# Design review: a minibinder for an IS110-like transposase domain

The starting design is a 69-residue minibinder that lays two helices against its target, a transposase IS110-like N-terminal domain-containing protein from Alphaproteobacteria.

Target sequence: MEHYIGIDVSMKKTAISIRQNGKRIWRGKCVSDPQLLAAVIRKRAPHVRRVVFETGPLSVWFYHALTAEGLPVICINARHAKAALDMAANKTDANDADGLAHLAEVGFYREVRVKGFDSC

Starting design: NPAIEELRSDLRFLARQFRRFLPFMRRRAARHPGDRELIRELVELQRAQVEEMVRALREEIARLEREAQ

All structures here are computed, so every effect on binding is a prediction rather than a measurement.

The binder's first helix meets target Met11 and Lys12, crosses target Trp61 and reaches target Phe117. The second runs back past target Lys115, Val60 and Pro57, with binder Gln46 hydrogen-bonding to the target backbone. Each round modifies the incumbent, the best design so far.

## Round 1: M53Y

M53Y makes predicted binding stronger and is carried forward. On the binder's second helix, Tyr53 touches target Met11 and Pro57, just as methionine does. Its broad, rigid ring may cover this nonpolar patch better.

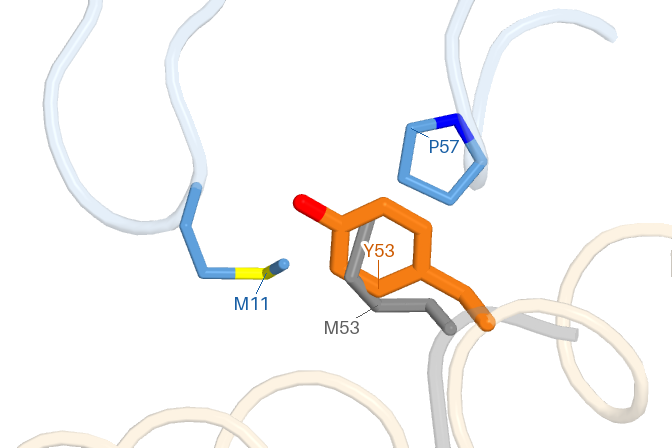
M53Y beside target Met11 and Pro57, with the old side chain gray, the new one orange and target residues blue. The close-ups each come from a single predicted structure, whose polar contacts are dashed; the description keeps to bonds found in a majority of the models.

## Round 2: P23A

Predicted binding is stronger with P23A, which joins the incumbent. Neither residue keeps a lasting contact with the target, but binder Phe13, Met25 and Asp35 pick up target Val31, His64 and Phe117, respectively. Removing proline probably lets the first helix form more regularly and sit better.

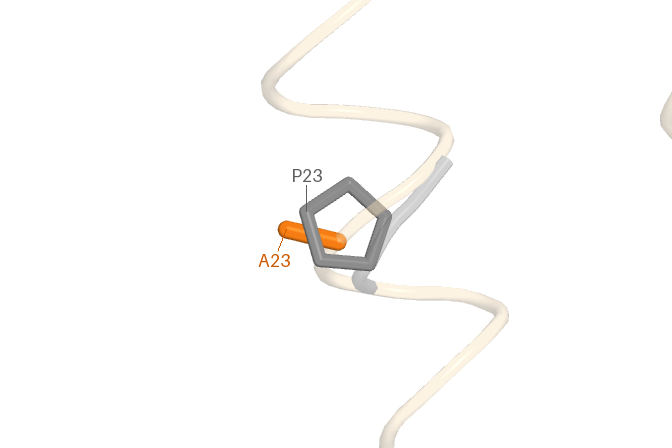
P23A, with no target residue near enough to draw.

## Round 3: R28L and I39P

Together, R28L and I39P leave predicted binding far weaker. Both positions lose target Phe117, and the distant salt bridge from binder Glu6 to target Lys12 also disappears. Proline may distort the second helix, though its effect cannot be separated from that of the leucine.

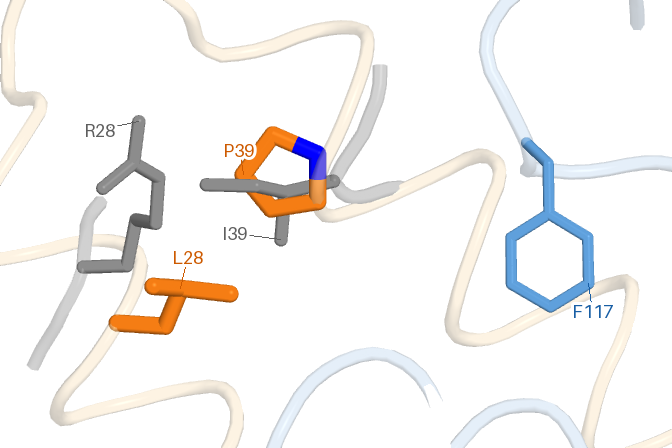
R28L and I39P with target Phe117.

## Round 4: R20Y and I39V

Pairing R20Y with I39V gives stronger predicted binding, and both are kept. On the first helix, Tyr20 gives up arginine's salt bridge to target Asp33 and hydrogen bond to target Gln35, but stays against target Trp61. Binder Val39 retains target Phe117. Elsewhere, binder Gln17 gains contact with target Asp33, and binder Arg28 bonds to the backbone of target Ser119. An aromatic neighbor may suit the tryptophan, but neither substitution is tested alone.

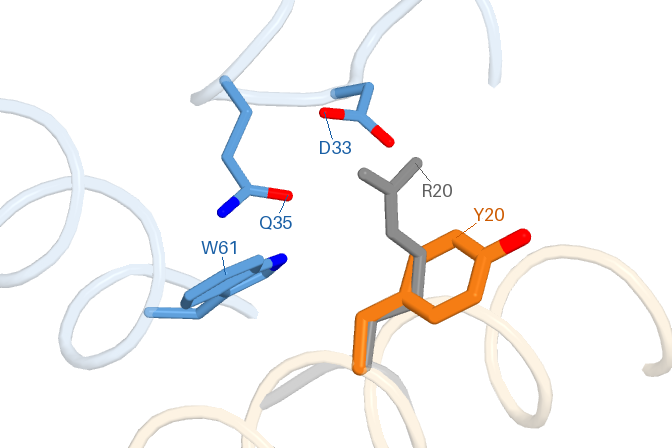
R20Y with target Asp33, Gln35 and Trp61.

## Round 5: Q17N and Q49F

Predicted binding is far weaker with Q17N and Q49F. In the incumbent, Gln17 hydrogen-bonds to target Asp33 and Trp61, while Gln49 rests on target Pro57. The variant cannot be placed reliably, so its contacts are unknown. Asparagine may be too short for those bonds, or phenylalanine too bulky beside the proline.

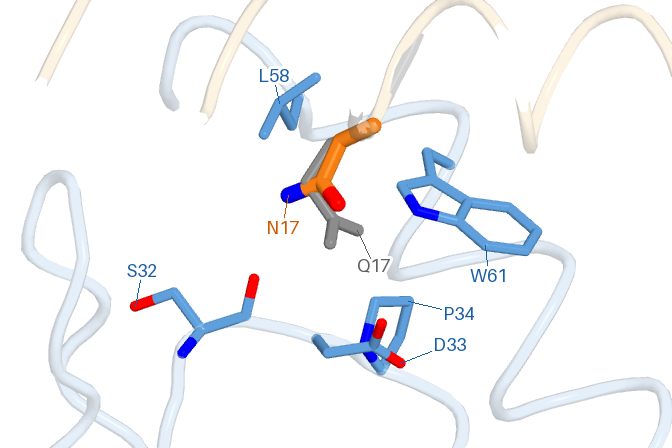
Q17N laid onto the earlier design's pose, with target Ser32, Asp33, Pro34, Leu58 and Trp61.

## Round 6: F21V

F21V alone makes predicted binding much weaker. Binder Phe21 lies against target Val60 and Trp61 at the center of the interface, and with valine no dependable bound arrangement emerges. The small, branched side chain probably leaves this hydrophobic surface uncovered, and it is also less suited to a helix.

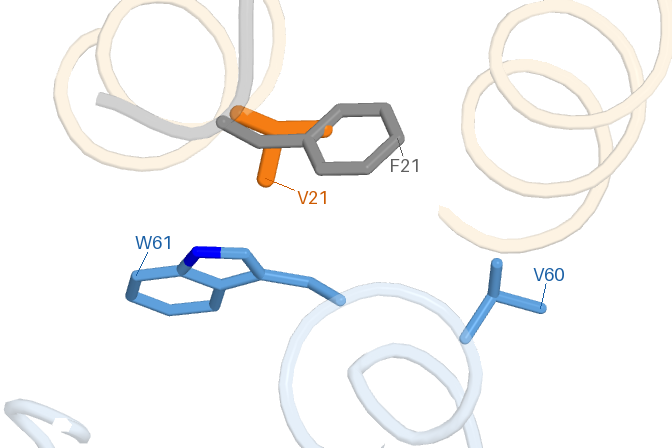
F21V with target Val60 and Trp61.

## Round 7: L38D

L38D leaves predicted binding about the same, so the incumbent keeps leucine. On the second helix, Asp38 still touches target Lys115 and Phe117, adding a salt bridge to the lysine and a hydrogen bond to the backbone of target Asp118. However, it sits near that aspartate's negative charge, and binder Arg28, Val39 and Leu45 lose contacts. The gains and costs plausibly cancel.

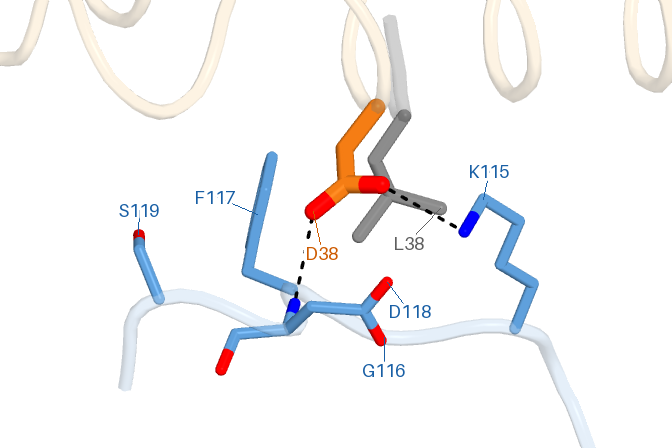
L38D with target Lys115, Gly116, Phe117, Asp118 and Ser119.

## Round 8: L57I

With L57I, predicted binding is essentially unchanged, and the incumbent stands. Either side chain only grazes target Met11, while binder Tyr53 trades that methionine for target Gly56. A conservative swap at the rim seems to matter little.

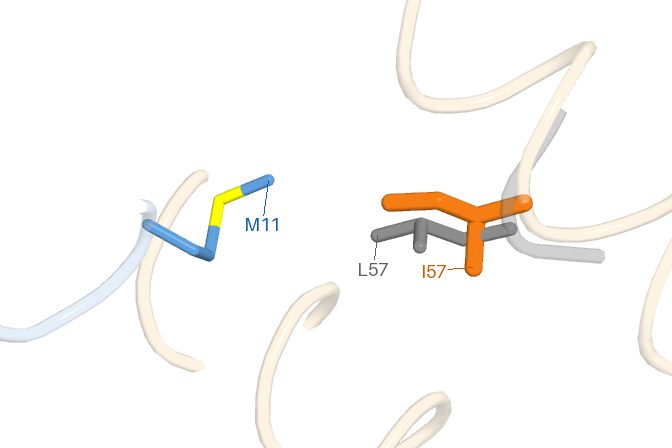
L57I near target Met11.

## Round 9: Q17H and R28V

Far weaker predicted binding follows Q17H and R28V. The pair removes the glutamine that bonds to target Asp33 and Trp61, along with the arginine that meets target Phe117 and bonds to target Ser119. The variant's position on the target is uncertain. Histidine may not reproduce the amide's geometry, and valine's side chain cannot hydrogen-bond, so either could be responsible.

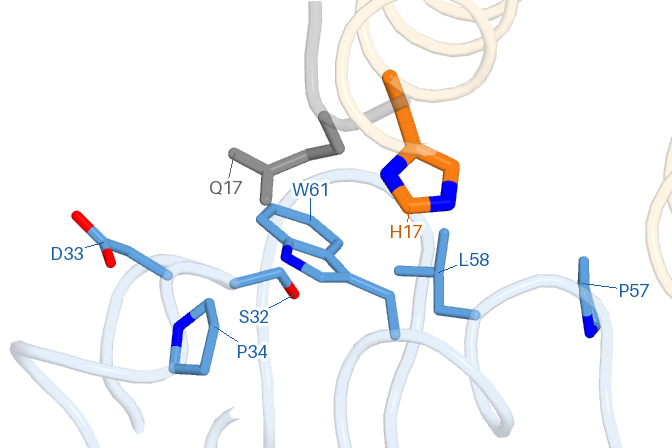
Q17H with target Ser32, Asp33, Pro34, Pro57, Leu58 and Trp61.

## Round 10: D10N

D10N has little effect on predicted binding and is not kept. Binder Asn10 maintains contact with target Met11 but, being neutral, loses the salt bridge to target Lys12. That bridge appears dispensable, perhaps because binder Glu6 also pairs with the lysine.

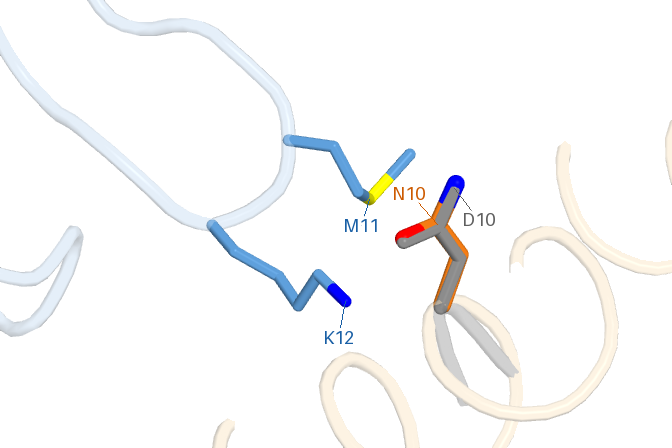
D10N with target Met11 and Lys12.

## Round 11: D10P

Predicted binding holds about level with D10P, leaving the incumbent in place. Binder Pro10 touches target Met11 without the salt bridge. Binder Ser9 and Phe13 also lose target Lys12, and the phenylalanine exchanges target Val31 for Leu58. This early stretch of the first helix seems able to accommodate even proline.

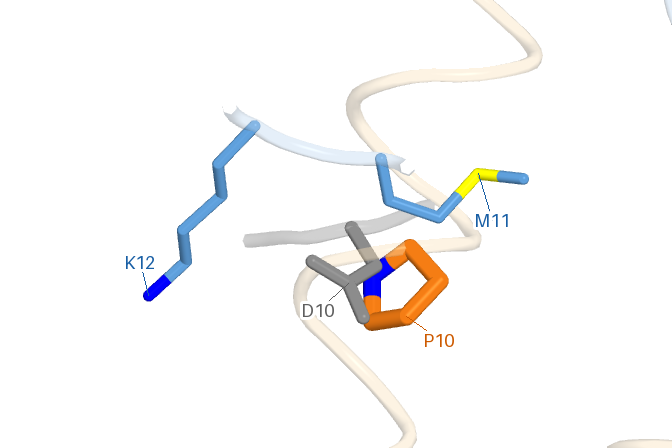
D10P with target Met11 and Lys12.

## Round 12: R28M

R28M yields weaker predicted binding, so arginine stays. Binder Met28 preserves contact with target Phe117 but loses the hydrogen bonds to target Ser119, and binder Gln17 loses some contact with target Asp33. This suggests that arginine's polar tip contributes something a long nonpolar chain cannot.

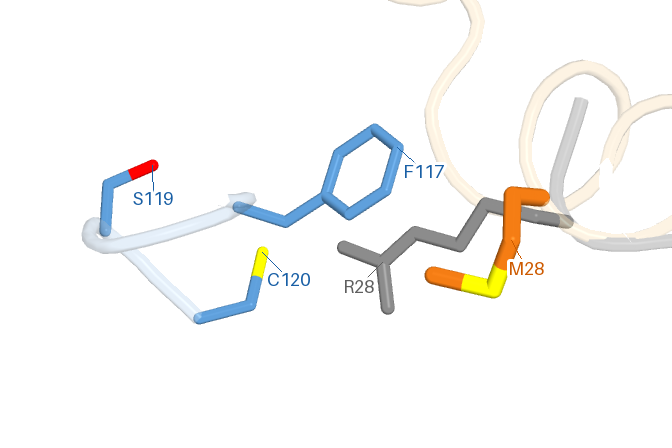
R28M with target Phe117, Ser119 and Cys120.

## Round 13: S9W

After S9W, predicted binding is much as before, and the substitution is set aside. Binder Trp9 lies against target Met11 and Lys12, replacing serine's hydrogen bond to the lysine, and binder Asp10 loses its salt bridge. The added nonpolar contact may merely offset the lost polar ones.

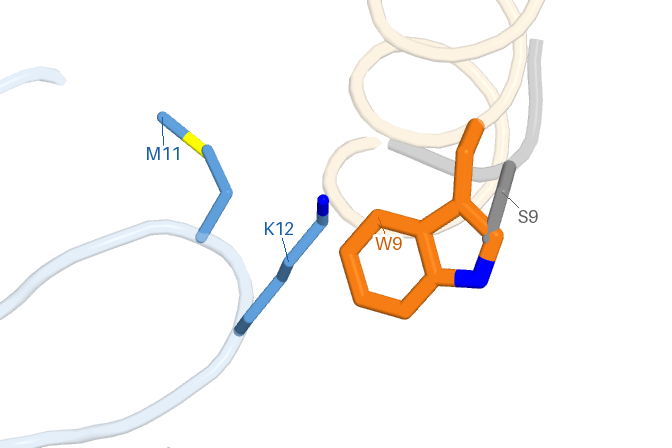
S9W with target Met11 and Lys12.

## Round 14: F13K and F24L

Combining F13K with F24L makes predicted binding far weaker. In the incumbent, Phe13 covers target Met11, Lys12, Val31 and Ser32, and Phe24 covers target Trp61, His64, Ala65 and Ala68. Without these rings, the binder has no trustworthy placement. Lysine may be repelled by target Lys12 and leucine may cover too little surface, but their shares are unresolved.

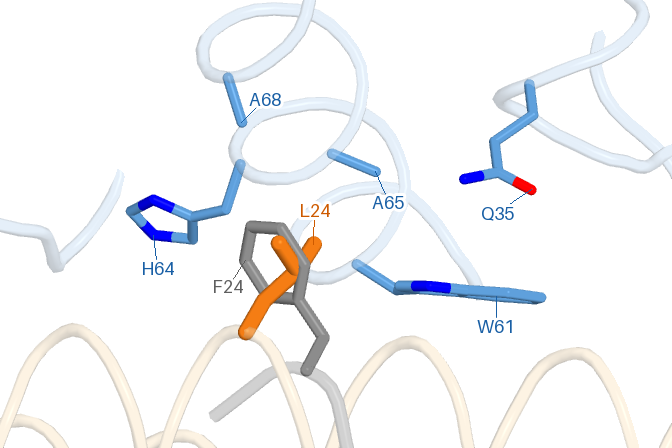
F24L with target Gln35, Trp61, His64, Ala65 and Ala68.

## Round 15: Q17L and D35Q

With Q17L and D35Q, predicted binding is much weaker. The modeled complex is too uncertain to show new contacts. Leucine cannot make binder Gln17's hydrogen bonds to target Asp33 and Trp61, which is a plausible cause. Replacing binder Asp35, which meets target Phe117 from the start of the second helix, may also contribute.

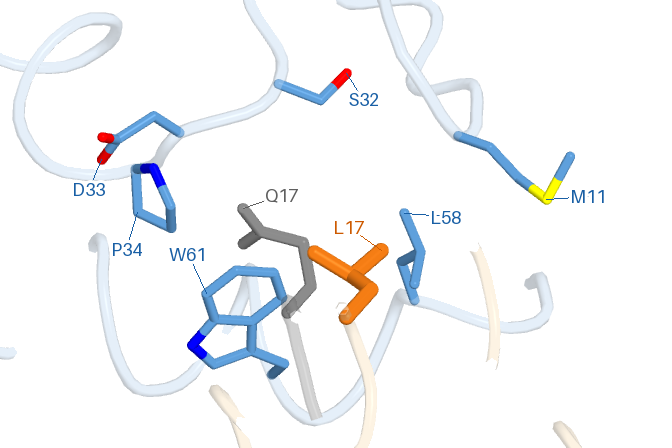
Q17L with target Met11, Ser32, Asp33, Pro34, Leu58 and Trp61.

## Round 16: L14Y

L14Y brings no clear change in predicted binding and is not adopted. Binder Tyr14 keeps target Leu58 and reaches target Pro57 in place of Met11, while binder Gln17 loses its hydrogen bond to target Asp33. The larger ring apparently fits, with no net benefit.

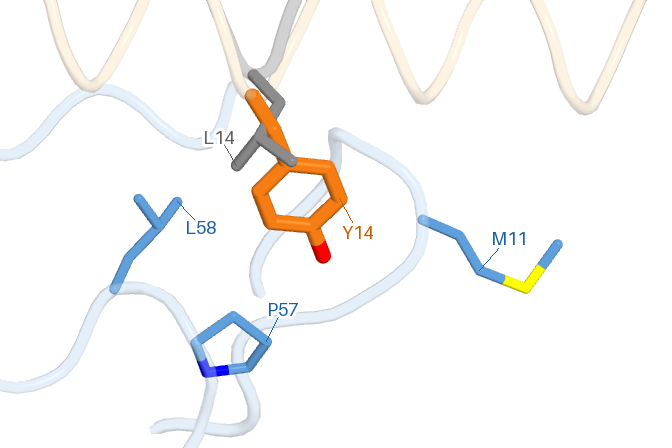
L14Y with target Met11, Pro57 and Leu58.

## The final design

The best design is the incumbent from round 4, carrying R20Y, P23A, I39V and M53Y. Its predicted binding is far stronger than the starting design's, and its interface is modeled with confidence.

Final sequence: NPAIEELRSDLRFLARQFRYFLAFMRRRAARHPGDRELVRELVELQRAQVEEYVRALREEIARLEREAQ

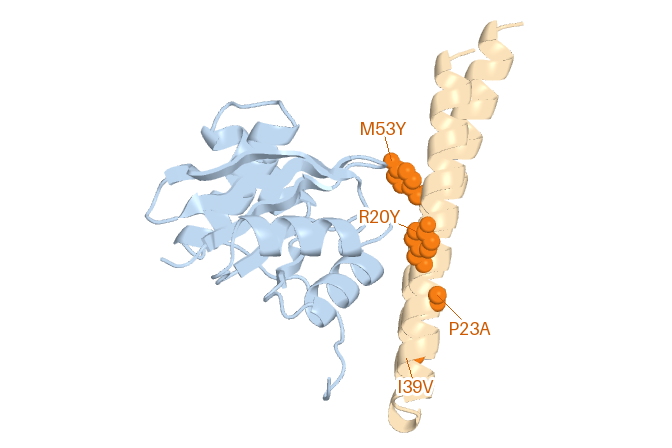
The final complex, with the target pale blue, the binder pale orange and side chains that differ from the start as orange spheres.

## What this target wants

The predictions favor aromatic side chains around target Val60 and Trp61. Binder Phe21 has the clearest support, since valine alone is very costly there, while the evidence for binder Tyr20 and Phe24 comes from paired substitutions. Near target Met11, tyrosine is favored over methionine at binder position 53, and binder Phe13 is worth keeping, again on paired evidence.

Certain polar groups also appear to matter. Binder Arg28, which bonds to target Ser119, is favored over methionine. Every variant replacing binder Gln17 has far weaker predicted binding, although each carries a second substitution. Binder Gln46 bonds to the target backbone, and binder Leu42 and Leu45 cover target Val60, but these positions are untested.

Binder positions 9, 10, 14, 38 and 57 tolerate the substitutions tried without predicted gain. Proline depends on location: it is tolerated at binder position 10, less favorable than alanine at 23 and suspect at 39. Overall, the predictions favor designs that avoid shrinking the central aromatics, stripping the hydrogen-bonding groups from binder positions 17 and 28, or interrupting the helices near the core of the interface.